User: A loop tryptophan sits amid charged side chains on my target, an HTH deoR-type domain-containing protein from Pediococcus.

Target sequence: MTFKERQALRKQATIELNLGNIGEYEKLMRKAREANPDYETPLEKFWGSNNVKVVKRRKMVKELVEAGWDKKEIIERCGATDTTIRKDIRILKEIGTIKDKQEIS

Starting antibody Fv: VH: QITLKESGPTLVKPTQTLTLTCTFSGFSLNTAGIEISWIRQPPGKALEWLASIIHRVPPINNPSLKSRLTVTKDTSKNQVVLTMTNMDPVDTATYYCARSYRSGGRRSGFDVWGQGTLVTVSS VL: DIQMTQSPSSLSTSVGDRVTITCRASQGIRNALAWYQQKPGKAPKLLIYAASNLQSGVASRFSGSGSGTDFTFTISSLQPEDVATYFCQQHDRLPPTFGQGTKLEIK

How do they meet?

Advisor: All structures and binding outcomes here are computed, not measured. Numbering runs sequentially along each chain. Target Trp69 lies against heavy-chain Ile54 and Arg102, while target Glu63, Asp70, Lys72 and Glu73 form salt bridges with the antibody. This design is our initial baseline.

User: Should heavy-chain p.Ile60Asn be considered a gain-of-binding variant?

Advisor: No, predicted binding is neutral, and the baseline stays. In CDR-H2, isoleucine rests against target Arg77, whereas asparagine only grazes it, suggesting that this packing contributes little.

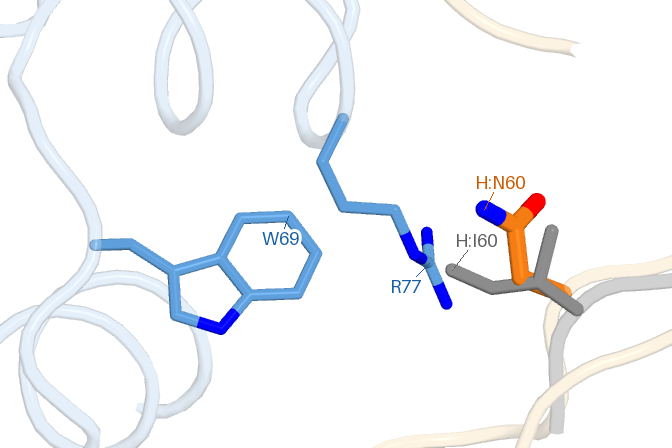
Heavy-chain p.Ile60Asn, with the old side chain gray, the new one orange, and target Trp69 and Arg77 blue. The close-ups each come from a single predicted structure, whose polar contacts are dashed; a bond that most other predictions lack is treated as absent in the text.

User: How does heavy-chain p.Arg102Ser alter recognition?

Advisor: Predicted recognition worsens, so the mutation is dropped. The CDR-H3 arginine lies against target Gly68 and Trp69 and pairs with Glu73. Serine lacks both its reach and its charge, a likely cause, though the variant cannot be placed reliably.

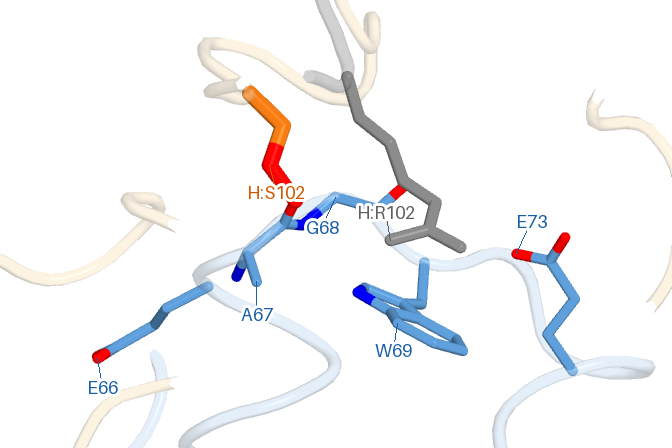
Heavy-chain p.Arg102Ser with target Gly68, Trp69 and Glu73.

User: Is binding enhanced by heavy-chain p.Arg56Gly with p.Arg102Ile?

Advisor: No, modelled binding is diminished, and neither is kept. Heavy-chain Arg56, in CDR-H2, forms a salt bridge with target Glu63, so this pair removes partners for both target Glu63 and Glu73. The new arrangement is uncertain, and the two effects cannot be separated.

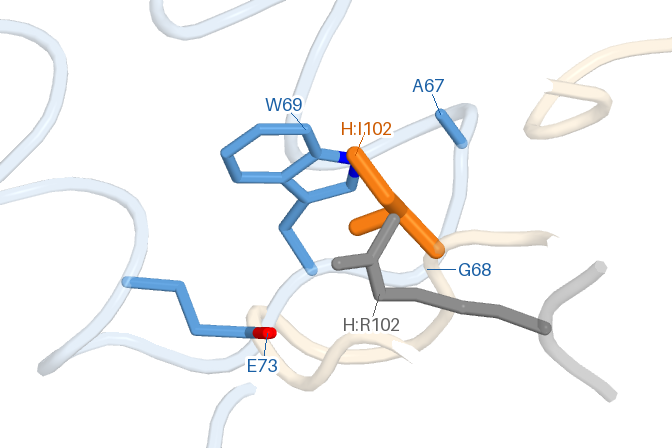
Heavy-chain p.Arg102Ile, laid onto the earlier pose, with target Trp69 and Glu73.

User: Do heavy-chain p.Ala32Ile and p.Ile60Gln make a gain-of-binding variant?

Advisor: No, it is predicted to lose binding and is discarded. The CDR-H1 alanine skims target Glu66 and Ala67, where isoleucine might be crowded, and glutamine may disturb the packing against target Arg77. No dependable structure distinguishes these possibilities.

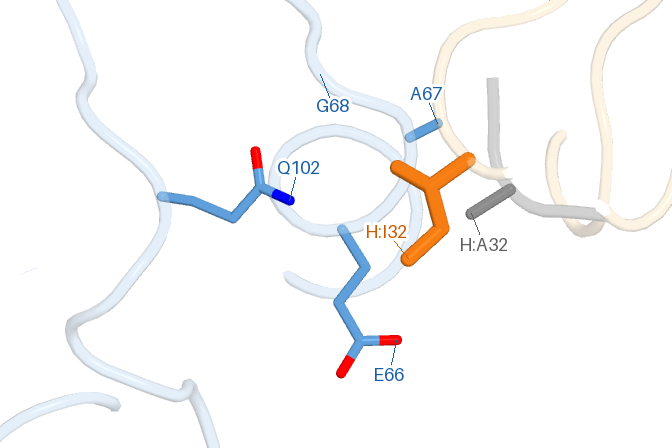
Heavy-chain p.Ala32Ile with target Glu66 and Ala67.

User: What do heavy-chain p.Pro59Glu and p.Arg102Lys do to recognition?

Advisor: It worsens in the prediction, so the baseline stands. The new contacts are unresolved. Lysine keeps the charge facing target Glu73 but lacks arginine's flat guanidinium group, while replacing the proline near target Arg77 may loosen CDR-H2. Either could be responsible.

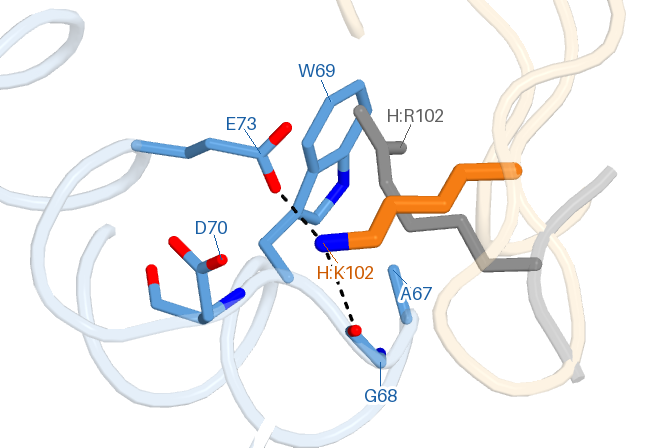
Heavy-chain p.Arg102Lys with target Trp69 and Glu73.

User: Does light-chain p.Leu94Lys enhance binding?

Advisor: No, expected binding falls, and leucine stays. This CDR-L3 residue nestles against target Glu76 and makes a backbone hydrogen bond to it. Lysine yields no trustworthy placement despite its complementary charge, suggesting that nonpolar packing matters more here.

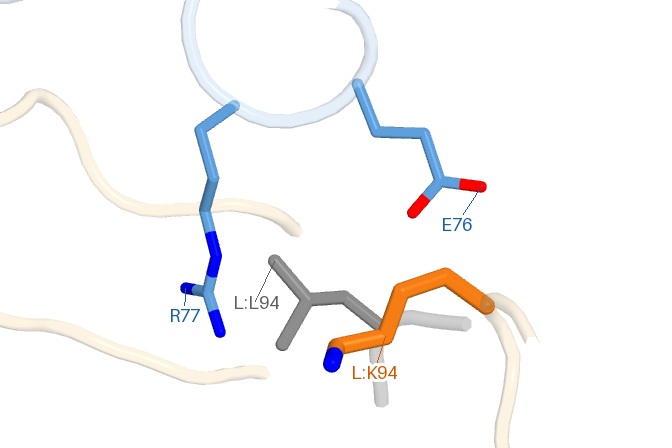
Light-chain p.Leu94Lys with target Glu76 and Arg77.

User: Would heavy-chain p.Arg56Glu with p.Arg106Ser count as a gain of binding?

Advisor: No, it is a predicted loss, and both are dropped. Glutamate replaces the salt-bridge partner of target Glu63 with a like charge, plausibly repelling it. Heavy-chain Arg106, in CDR-H3, has no stable target contact, but with the variant's geometry uncertain, it cannot be excluded.

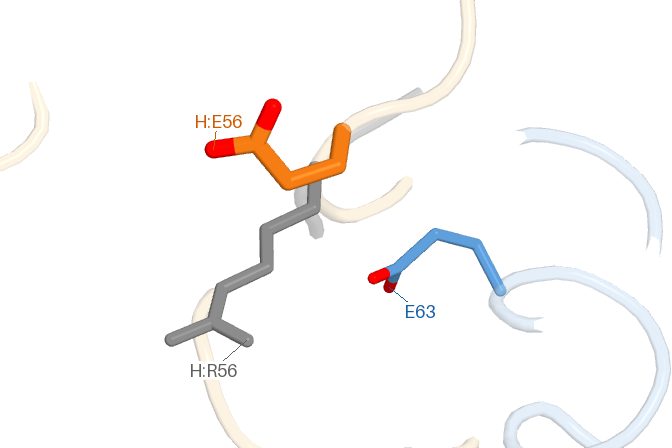
Heavy-chain p.Arg56Glu with target Glu63.

User: How does light-chain p.Arg93Ser change recognition?

Advisor: Predicted recognition improves, making this the baseline. The CDR-L3 arginine presses a positive charge against target Lys72. Serine offers a hydrogen bond instead, probably relieving repulsion. Neighbouring light-chain Asp92 also gains packing and a backbone hydrogen bond with that lysine.

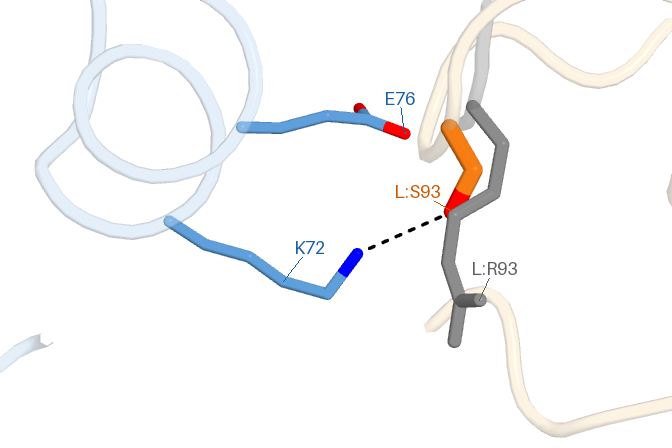
Light-chain p.Arg93Ser with target Lys72 and Glu76.

User: Is binding enhanced by heavy-chain p.Ile60Asn with light-chain p.Ala32Lys?

Advisor: Yes, computed binding is enhanced, and both carry forward. In CDR-L1, lysine forms a salt bridge with target Asp70 where alanine has no lasting contact. Asparagine, like isoleucine, leans on target Arg77. Its neutral result in the earlier round points toward lysine as the contributor, though lysine is not tested alone.

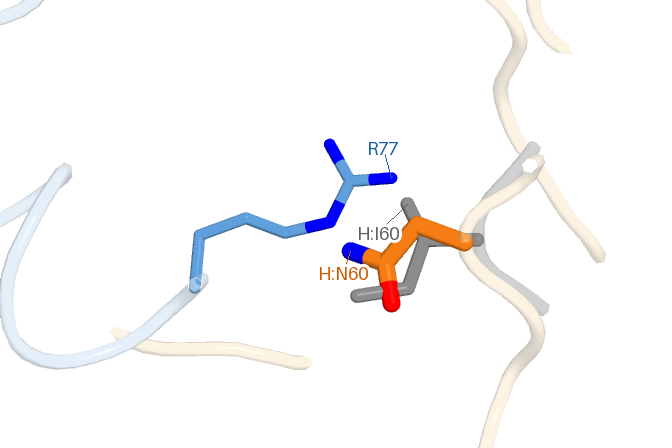
Heavy-chain p.Ile60Asn with target Arg77.

User: Is heavy-chain p.Gly33Ala with light-chain p.Arg30Lys a gain-of-binding variant?

Advisor: No, it loses predicted binding and is set aside. The CDR-L1 arginine pairs with target Asp70 and lies against Lys72; the shorter lysine holds neither. Alanine in CDR-H1 adds packing against target Ala67. Other contacts appear, but CDR-H2 loses some with target Glu63 and Arg77, so the cause remains ambiguous.

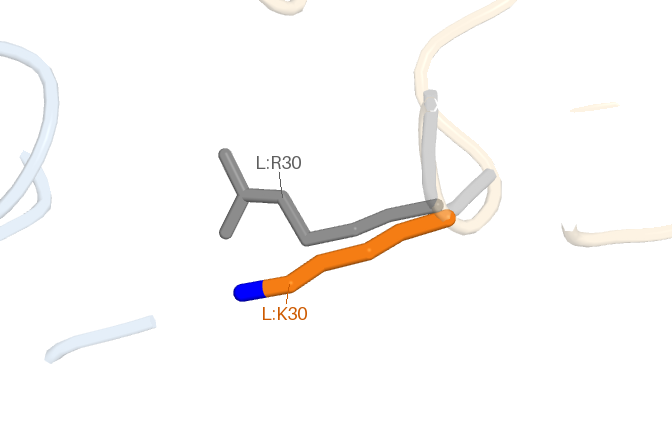
Light-chain p.Arg30Lys, with the old binder laid onto the new pose.

User: How do light-chain p.His91Tyr and p.Pro95Arg alter recognition?

Advisor: Modelled recognition improves, and both join the baseline. Tyrosine, like histidine, only brushes target Glu73, and arginine just reaches target Glu76. However, light-chain Leu94 gains packing against target Trp69 and Glu73, perhaps because CDR-L3 resettles, and heavy-chain Arg107 pairs with that glutamate. In exchange, heavy-chain Asn60 and light-chain Lys32 and Ser93 lose their respective contacts with target Arg77, Asp70 and Lys72.

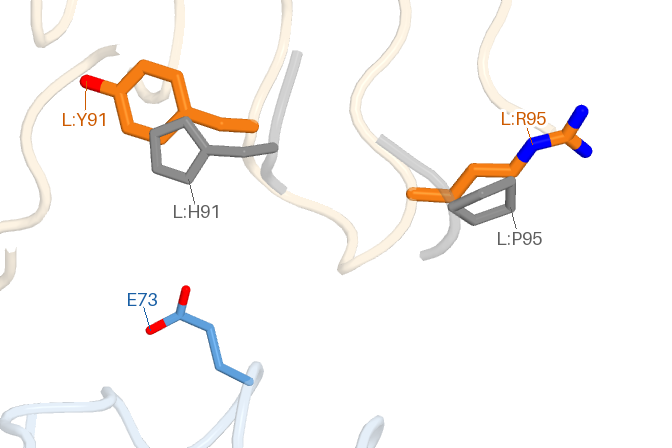
Light-chain p.His91Tyr and p.Pro95Arg with target Glu73.

User: Do light-chain p.Asp92Tyr and p.Leu94Lys enhance binding?

Advisor: No, predicted binding is greatly diminished, and neither is retained. The pair removes the aspartate's salt bridge to target Lys72 and a leucine now touching target Trp69, Glu73, Glu76 and Arg77. No reliable arrangement emerges, plausibly because two CDR-L3 anchors disappear together.

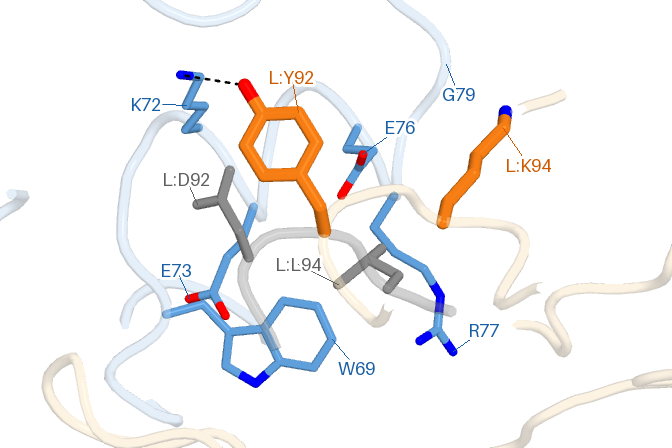
Light-chain p.Asp92Tyr and p.Leu94Lys with target Trp69, Lys72 and Glu76.

User: Does heavy-chain p.Leu29Phe bring a gain of binding?

Advisor: No, the prediction is neutral, and the baseline holds. Neither side chain at this CDR-H1 position consistently touches the target, which may explain the tolerance.

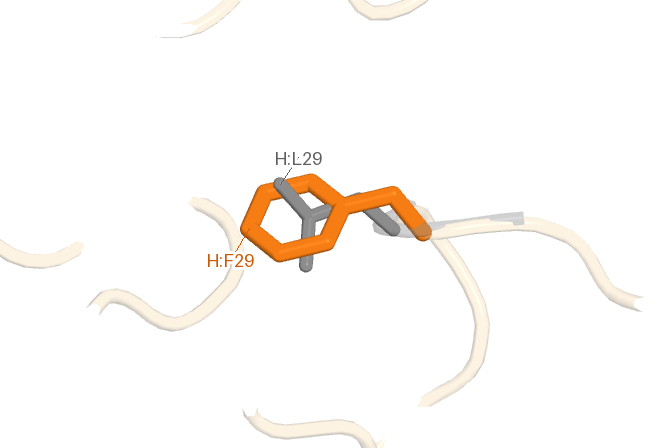
Heavy-chain p.Leu29Phe in close-up.

User: How does light-chain p.Pro96Leu affect recognition?

Advisor: Computed recognition improves, and the mutation is kept. Neither residue steadily contacts the target, so the effect is presumably indirect, through CDR-L3 shape or packing between loops. Heavy-chain Gly105 gains a backbone-to-backbone hydrogen bond with target Gly68, and heavy-chain Asn60 and Arg102 settle against target Arg77 and Glu73, respectively. Heavy-chain Arg107 loses its salt bridge.

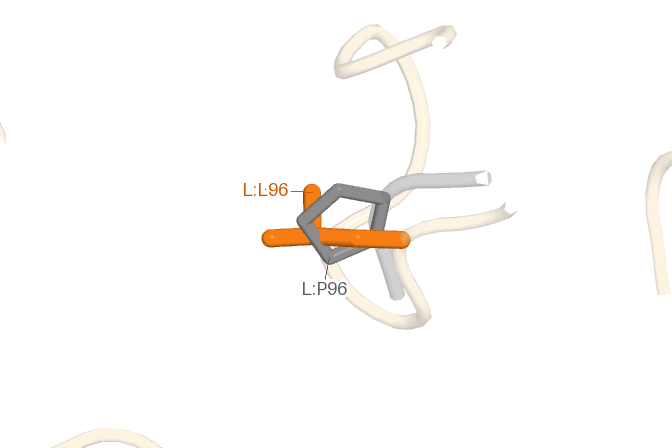
Light-chain p.Pro96Leu in close-up.

User: Is binding enhanced by heavy-chain p.Pro58Leu with p.Gly105Ala?

Advisor: No, expected binding drops sharply, so both are rejected. The CDR-H2 proline's backbone hydrogen bond to target Arg77 disappears, as does the CDR-H3 glycine's to target Gly68. Some packing against target Trp69, Glu73 and Arg77 goes too. Proline's rigidity and glycine's freedom may support these loop shapes, but this round isolates neither.

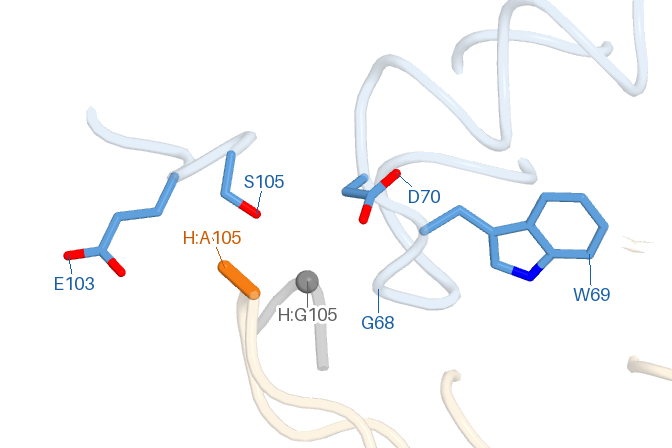
Heavy-chain p.Gly105Ala with target Gly68, Trp69 and Ser105.

User: Should heavy-chain p.Ser103Glu be considered a gain-of-binding variant?

Advisor: No, predicted binding is about the same, and serine stays. It only grazes target Gly68 from CDR-H3, and glutamate finds no regular partner, so little seems at stake.

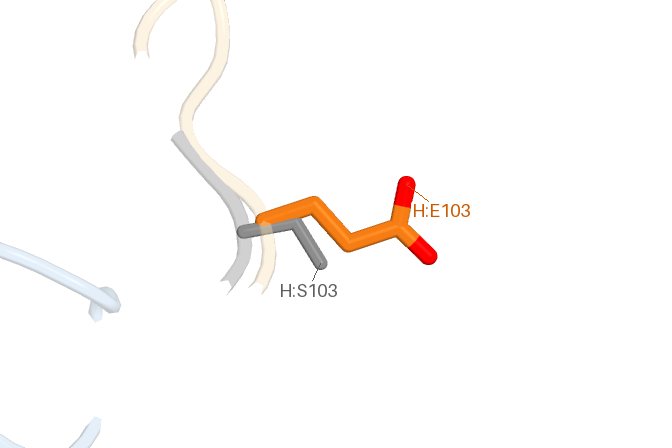
Heavy-chain p.Ser103Glu in close-up.

User: Which design is best overall?

Advisor: The one combining heavy-chain p.Ile60Asn with light-chain p.Ala32Lys, p.His91Tyr, p.Arg93Ser, p.Pro95Arg and p.Pro96Leu. Its predicted binding is far better than the starting design's, with moderate confidence in the interface.

Its sequence: VH: QITLKESGPTLVKPTQTLTLTCTFSGFSLNTAGIEISWIRQPPGKALEWLASIIHRVPPNNNPSLKSRLTVTKDTSKNQVVLTMTNMDPVDTATYYCARSYRSGGRRSGFDVWGQGTLVTVSS VL: DIQMTQSPSSLSTSVGDRVTITCRASQGIRNKLAWYQQKPGKAPKLLIYAASNLQSGVASRFSGSGSGTDFTFTISSLQPEDVATYFCQQYDSLRLTFGQGTKLEIK

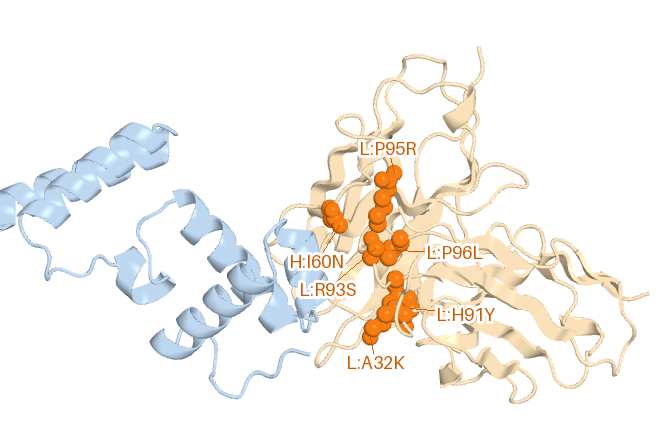
The whole complex, with the target pale blue, the binder pale orange and the changed side chains as orange spheres.

User: What does this target want from a binder?

Advisor: The predictions favor heavy-chain Arg56 and Arg102 opposite target Glu63 and Glu73, and light-chain Arg30 and Asp92 opposite target Asp70 and Lys72. Nonpolar side chains supply packing: heavy-chain Ile54 and light-chain Leu94 against target Trp69, and heavy-chain Val57 against the target helix bearing Met60 and Leu64.

They also favor small, polar light-chain Ser93, and the CDR-L3 variants that replace the prolines at light-chain positions 95 and 96. They argue against removing the salt-bridging residues, putting lysine at light-chain position 94, crowding target Lys72 with arginine at light-chain position 93, or jointly replacing heavy-chain Pro58 and Gly105, which make backbone hydrogen bonds to the target.